The target was a PadR family transcriptional regulator from Parvibaculum sp.

Target sequence: MQVSTLCLGALMLGDSTGYEINKLFEDGLFSHFLDASYGSIYPALTRLTEQGMLTCTAEAQDGRPDKKVYSLTARGKKALREALMSPVSPDKHRSEFIFASIFAAMLPGQRVAELVDAQLANCREDLARIEDALASDIDCSSKRFVLGYGQVVMKASIEYLEKHRQDIEAAASPETAPDGAGIPA

Starting minibinder sequence: RELSPEEIDAIIQILIEYFEQNGGNFDEETVKEALAKLDSFDLSAEQKEKIANILRKLFEYYKKNGLNREEAEEFLFEWFEQYFFDEEAREEAQ

Predicted complex (target, then binder):
């Protein structure tokens, strides 16, 4: 999905600065579903504004650059809808944790335990954010659907890690062994 | 050459980490130290001077107003937008 489409989507949620749009995709639920980089967001906002899909209100700030707040136009809303009528790419699970887990036999048991602990902490933090959002007064079935989907994914991930962590930790190298443990089958 | 989106993201994160470590202090020595942390990016002299100017503006603002981490991150975002994405603003921000 193009960065321009992601920016249109973010601005459907409310008027925002480029920084606020970046935080939406860096923090919280969108960081798990969509990939947008800071350096790509600003050029996209400029192009969308030039195309009439956004308006930009800029106010001078003392000792700071102008504050630029973007708003979605009717043309921008139409462009977002048209982009979403195209096929979406299949989900891709790109996980450094999964990559490292493939090679657990090369790692000391303490390192493998640390990787699992960190992944559990991340999943629990994400689940807590999702459940806080679900506990709020959600006014839209689409929002409830998306949060519910994420909740199921996080709960299943936590359950699997808790149930099977000893399997991956047992695959690790002995603490004093040289780097000679085989790759798991 | 222009910096990639990934390079800009990495640079801002390095500068934020440095800001926290130094408590927002950016005298000329600390500006040089911050730029040294960016050596791996093969920055041009012009790009280094832009970043140095951003850091000096951050220090001036911090002295007057104070800033927490999130506010400093937003500050850096605003100046990077002006210096690296807006041609007219680059001339004004020298």
């Amino acid at each position: 999905m193009q960065v321009s489409t992601l920016c249109l989507g973010a601005l459907m949620l409310g008027d925002s600065t480029g920084y606020e749009i970046n935080k939406l995709f860096e923090d919280g639920l969108f960081s798990h579903f969509l990939d947008a980089s800071y350096g790509s967001i600003y050029p996209a906002l400029t192009r969308l504004t030039e195309q009439g899909m956004l308006t930009c209100t800029a106010e001078a700030q003392d000792g700071r650059p102008d504050k630029k707040v973007y708003s979605l136009t009717a043309r921008g809303k139409k462009a977002l809808r048209e982009a979403l009528m195209s096929p979406v790419s299949p989900d891709k699970h790109r996980s450094e944790f999964i990559f490292a887990s493939i090679f657990a036999a090369m790692l000391p048991g303490q390192r493998v335990a640390e990787l699992v602990d960190a992944q559990l902490a991340n999943c629990r933090e994400d689940l807590a954010r999702i459940e806080d959002a679900l506990a709020s007064d959600i006014d839209c079935s689409s929002k409830r659907f998306v949060l519910g989907y994420g909740q199921v994914v996080m709960k299943a991930s936590i359950e699997y890690l808790e149930k099977h962590r000893q399997d991956i930790e047992a695959a690790a190298s002995p603490e004093t062994a040289p780097d000679g443990a085989g790759i798991p089958a | 050459r222009e910096l990639s989106p990934e390079e800009i993201d990495a640079i801002i994160q390095i500068l934020i980490e440095y800001f926290e470590q130094n408590g927002g202090n950016f005298d000329e020595e600390t500006v040089k130290e911050a730029l040294a942390k960016l050596d791996s990016f093969d920055l041009s002299a012009e790009q280094k001077e832009k970043i140095a100017n951003i850091l000096r503006k951050l220090f001036e603002y911090y002295k007057k107003n104070g800033l927490n981490r999130e506010e400093a991150e937003e500050f850096l975002f605003e100046w990077f937008e002006q210096y690296f994405f807006d041609e007219e603003a680059r001339e004004e921000a020298q």

All structures and binding outcomes described here were predicted by a model, not measured.

The first round made the binder changes P5->V and E70->L, which together were predicted to impair binding. Valine kept the proline's contact with target G39 and also reached Y38. But E70 had formed a backbone hydrogen bond with target Y19, a residue the leucine only grazed, and binder D9 lost its hydrogen bond to the G39 backbone. The lost polar contacts may have outweighed the added packing. The starting design remained the incumbent, the best so far and the basis for the next round.

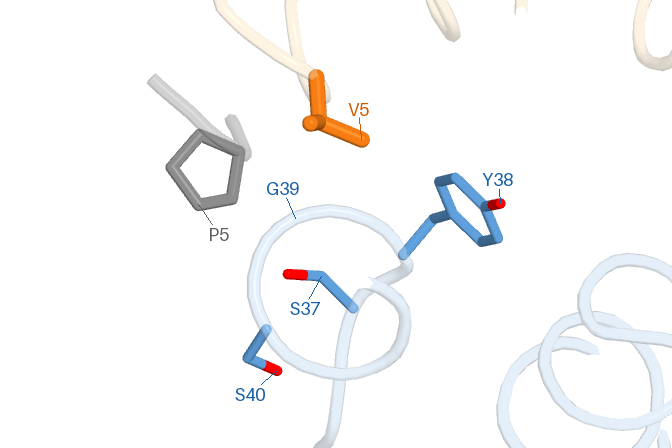
P5->V near target S37, Y38, G39 and S40, with the old side chain gray, the new one orange and target residues blue. Each close-up shows one of several predicted models, with close polar atoms joined by dashes; the discussion ignores those that don't recur across predictions.

Round two paired I12->L with E73->K and came out ahead in the prediction. Leucine lay against target Y38, as isoleucine had. E73 had hydrogen-bonded to target Y19 and formed a salt bridge with K23, but it also sat near the target's negatively charged E26. Lysine gave up those bonds, stayed against Y19 and formed a salt bridge with E26. Turning repulsion into attraction plausibly helped, though neither change was tested alone. Both were carried forward.

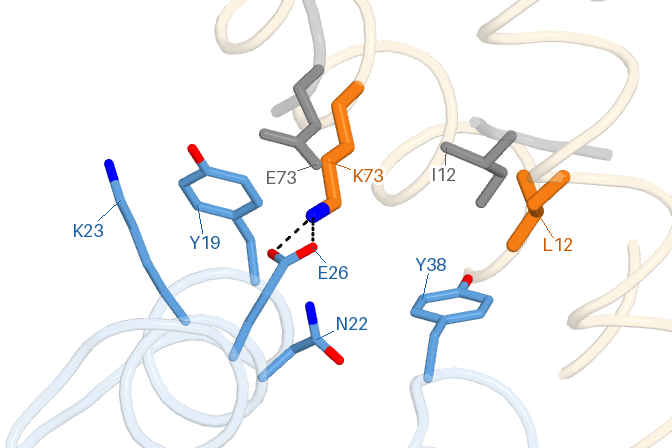
E73->K and I12->L with target Y19, N22, K23, E26 and Y38.

In round three, I16->A was predicted to be damaging. Neither side chain at this position in the binder's first helix made lasting contact with the target, so the interface offered no explanation. The larger isoleucine may have supported the binder's own fold, and it was retained.

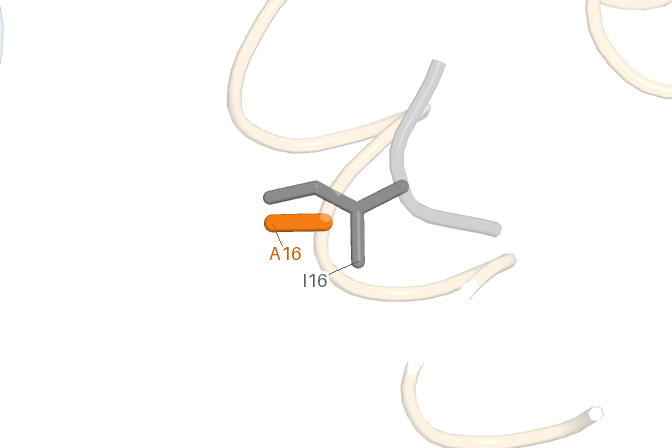
I16->A, with no target residue near enough to be drawn.

Round four tried D9->F and E78->F, and the pair was predicted to impair binding severely. D9 had hydrogen-bonded to target S37 and the backbone of Y38 and G39. E78, in the fourth helix, had a hydrogen bond to target Q61, a salt bridge with R64 and packing against P65. A phenylalanine side chain could supply none of those polar bonds, but the variant could not be placed reliably on the target, so its contacts were unknown. The incumbent stood.

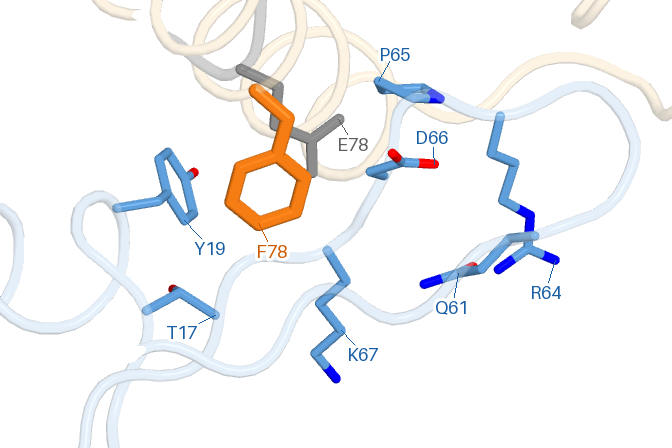
E78->F among target T17, Y19, Q61, R64, P65 and K67.

With F80->R and A89->Q, round five came out far behind in the prediction. Both lay in the fourth helix, where F80 had rested against target Y38 and A89 had only brushed target K68. Again no trustworthy binding geometry emerged. Putting a charge in place of an aromatic packing residue seemed the likelier cause, although the pairing left that unproven. Neither change was kept.

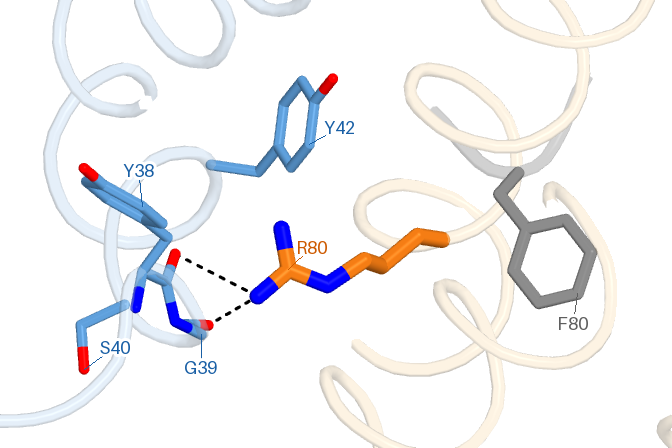
F80->R beside target Y38, G39, S40 and Y42.

Round six combined E74->K with W79->G and was predicted to improve binding. Lysine lay along target Y19 just as glutamate had. The tryptophan had covered target R64 and P65, whereas glycine hardly reached P65. Nearby, binder F75 gained packing on P65, and binder Q82 traded P65 for a hydrogen bond to the backbone of target D66. Binder E81 gained a backbone hydrogen bond with target K68, while binder F85 left target P43. Removing the bulky ring may have let the helix settle against this target loop, but the credit belonged to the pair, and both entered the incumbent.

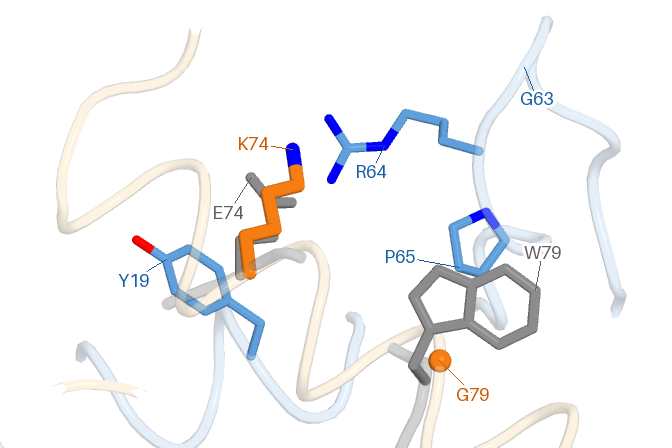
E74->K and W79->G with target Y19, G63, R64 and P65.

E81->W, in round seven, came out behind in the prediction. The glutamate had packed against target Y42 and K68, with hydrogen bonds to K68 and Y70. Tryptophan kept the packing and the Y70 bond and spread onto target G18, Y38 and L45. However, the backbone bond with K68 disappeared, and binder K73 came off target Y19. The large ring perhaps won its extra surface by displacing its neighbors, and it was not adopted.

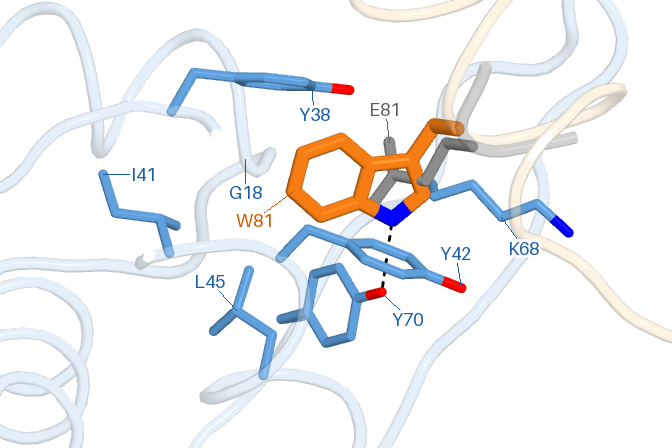
E81->W among target G18, Y38, Y42, L45, K68 and Y70.

Round eight made the single change I8->K, which was predicted to be highly damaging. Both side chains, on the first helix, touched target G39. Elsewhere, binder F77 gained contact with target G18 and binder E81 lost its backbone bond with target K68, shifts that hardly explained so large an effect. One possibility was the cost of partly burying a charge where a hydrophobic group had been. Isoleucine stayed.

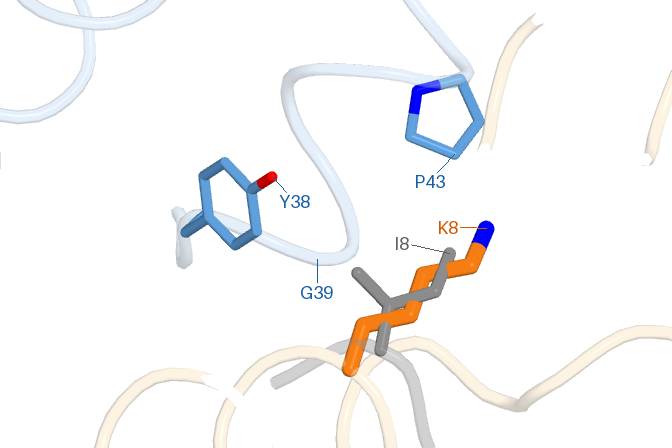
I8->K near target Y38, G39 and P43.

In round nine, K74->F together with E81->W was predicted to impair binding. Phenylalanine preserved the lysine's packing on target Y19. This time the tryptophan hydrogen-bonded to target Y42 and lay against Y42, L45 and Y70, abandoning the glutamate's contacts with K68. Binder E78 gained a bond to the Y19 backbone but lost its links to target Q61 and R64. As E81->W had already fallen behind alone, there was no need to blame F74. Both were dropped.

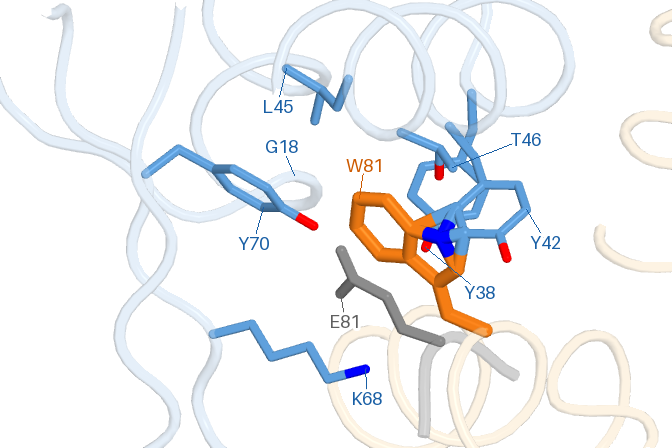
E81->W with target G18, Y38, Y42, L45, T46, K68 and Y70.

Round ten introduced L58->A and F77->H, and the prediction put it behind the incumbent. Position 58, in the third helix, had no persistent target contact before or after. Histidine kept the phenylalanine's contacts with target Y19 and Y38 but lost N22. Binder E71 gained a salt bridge with target R64, while binder E81 lost its backbone bond with target K68. Either a more polar ring between the tyrosines or poorer packing inside the binder could have been responsible, and neither change was retained.

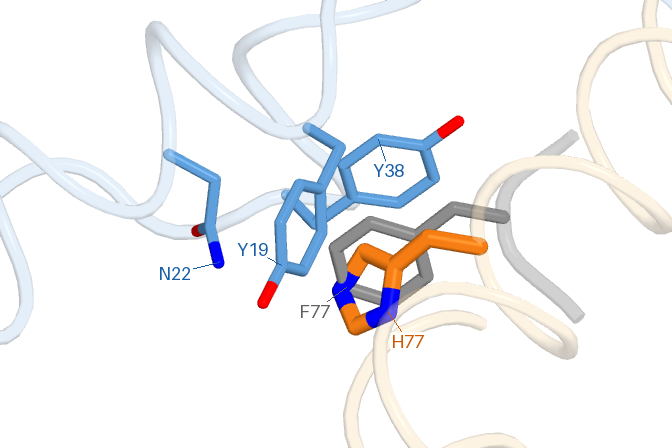
F77->H beside target Y19, N22 and Y38.

F77->I, in round eleven, was predicted to be advantageous. Isoleucine still packed against target Y19 and Y38, though without the N22 contact or the backbone hydrogen bond with Y38. Binder K73 now hydrogen-bonded to N22, and Y38 gained packing from binder I8 and a hydrogen bond from binder E81. In exchange, E81 lost its bonds to target K68 and Y70, and binder D9 its bond to the Y38 backbone. A smaller, still hydrophobic side chain apparently let its neighbors close around Y38. This design became the incumbent.

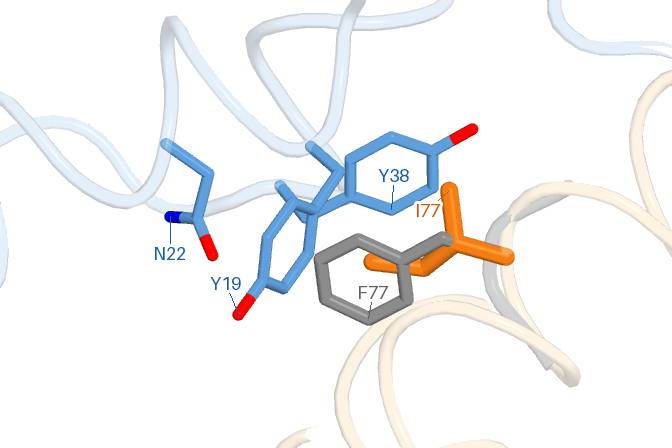
F77->I beside target Y19, N22 and Y38.

Round twelve tested E78->Y, which was predicted to be tolerated, with no real gain. Tyrosine surrendered the glutamate's bonds to target Q61 and R64, but stayed against P65 and K67, packed on T17 and Y19, and hydrogen-bonded to T17. The trade seemed about even, and E78 was kept. Tolerance of a ring here cast suspicion on D9->F in round four, although both the ring and the background differed.

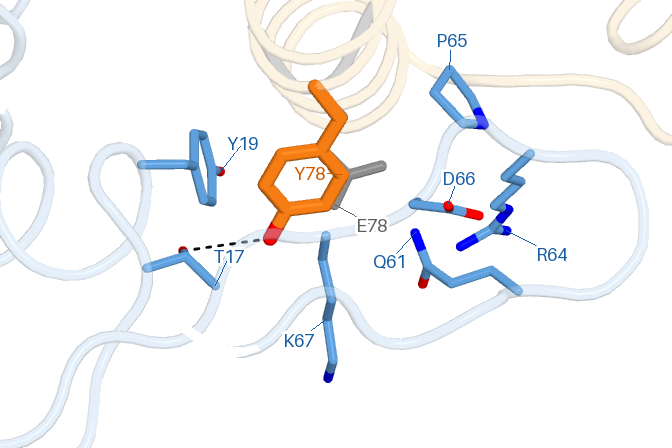
E78->Y among target T17, Y19, Q61, R64, P65 and K67.

The changes in round thirteen, E70->F and Y83->M, were predicted to impair binding greatly. In the incumbent, E70 hydrogen-bonded to target Y19 and formed a salt bridge with K23, despite lying near E26. Phenylalanine merely skimmed Y19. Methionine lost the tyrosine's contact with target P65, and binder K73 slipped off Y19. New contacts from binder E71 and Q82 to target R64 and P65 evidently did not compensate. As in round one, a hydrophobic residue at binder position 70 accompanied a setback without being tested alone. The pair was discarded.

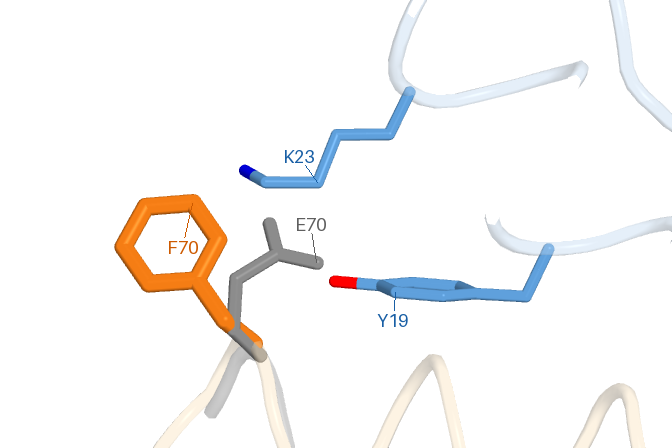
E70->F next to target Y19 and K23.

In round fourteen, E81->N came out far behind in the prediction. Asparagine retained the hydrogen bond to target Y38 and the packing on Y42, but exchanged packing against K68 for a backbone hydrogen bond. Binder K73 again lost target Y19, though binder D9, E70 and Q82 gained contacts. Since both a shorter and a bulkier neutral residue had fared worse, glutamate's reach and its charge near K68 probably suited this site. E81 remained.

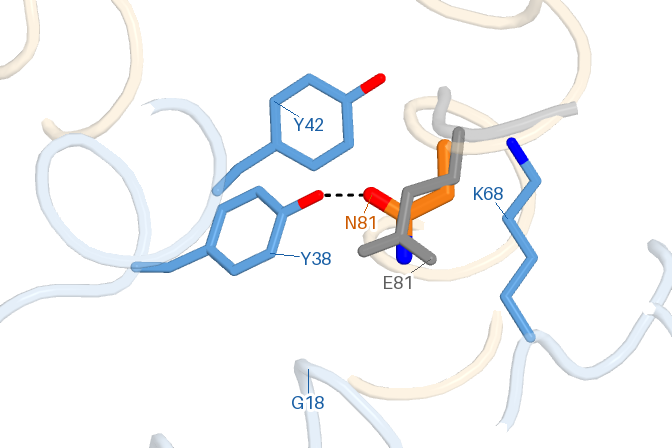
E81->N with target G18, Y38, Y42 and K68.

Round fifteen brought Q13->K and E71->G and finished about level with the incumbent in the prediction. Binder position 13 had no stable target contact with either residue, and position 71 only glanced off target R64 in both forms. Such peripheral side chains presumably had little to contribute. Neither change was carried forward.

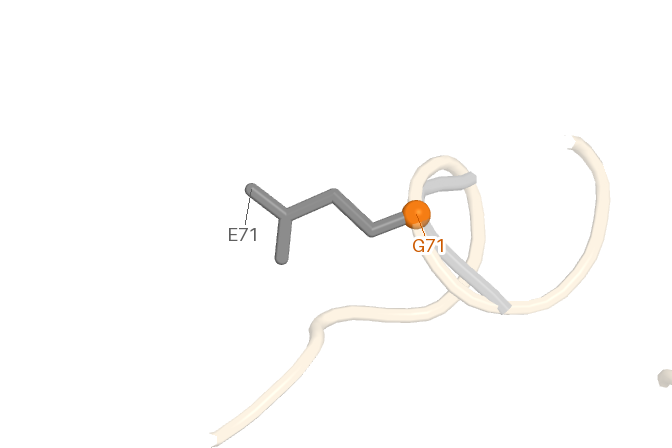
E71->G, with no target residue near enough to be drawn.

K74->L, in round sixteen, left predicted binding essentially unchanged. Leucine rested on target Y19, as glutamate, lysine and phenylalanine all had. This suggested that the position contributed mainly through the hydrocarbon part of its side chain and did not need a positive charge. Lysine stayed.

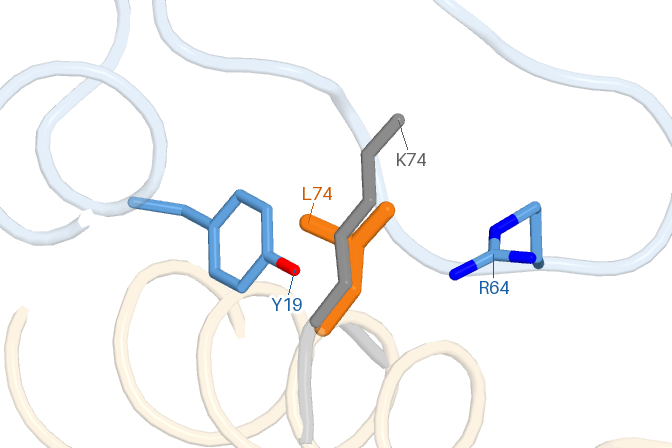
K74->L near target Y19 and R64.

The best design overall was that of round eleven, carrying I12->L, E73->K, E74->K, F77->I and W79->G. It came out far ahead of the start in the prediction, with a confidently modelled interface.

Final sequence: RELSPEEIDAILQILIEYFEQNGGNFDEETVKEALAKLDSFDLSAEQKEKIANILRKLFEYYKKNGLNREEAKKFLIEGFEQYFFDEEAREEAQ

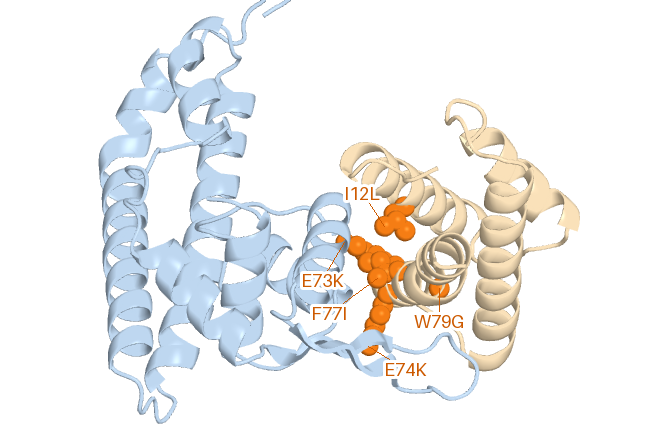
The whole final complex, with the target pale blue, the binder pale orange and side chains that differ from the start as orange spheres.

Taken together, the predictions favored hydrophobic packing around target Y19, Y38 and Y42, bordered by well-matched polar groups. On the binder's first helix, that meant nonpolar P5, I8 and L12 against target Y38 to S40, with D9 hydrogen-bonding to target S37 and the G39 backbone. On the fourth helix, it meant a compact hydrophobic residue at 77, a side chain able to lie along Y19 at 74, and glutamate at 81 among target Y38, Y42 and K68, flanked by binder F85 and D86. The favored charge pattern set binder E70 opposite target K23 and binder K73 opposite target E26. The target loop from Q61 to D66 was held by binder Y61, F75, Q82 and Y83, with glutamate or tyrosine serving at 78 and no need for bulk at 79.

The predictions disfavored lysine at binder position 8, alanine at 16 even without a target contact, and tryptophan or asparagine at 81. On the weaker evidence of paired changes, they also argued against hydrophobic replacements for binder D9 or E70, histidine at 77 and arginine in place of F80.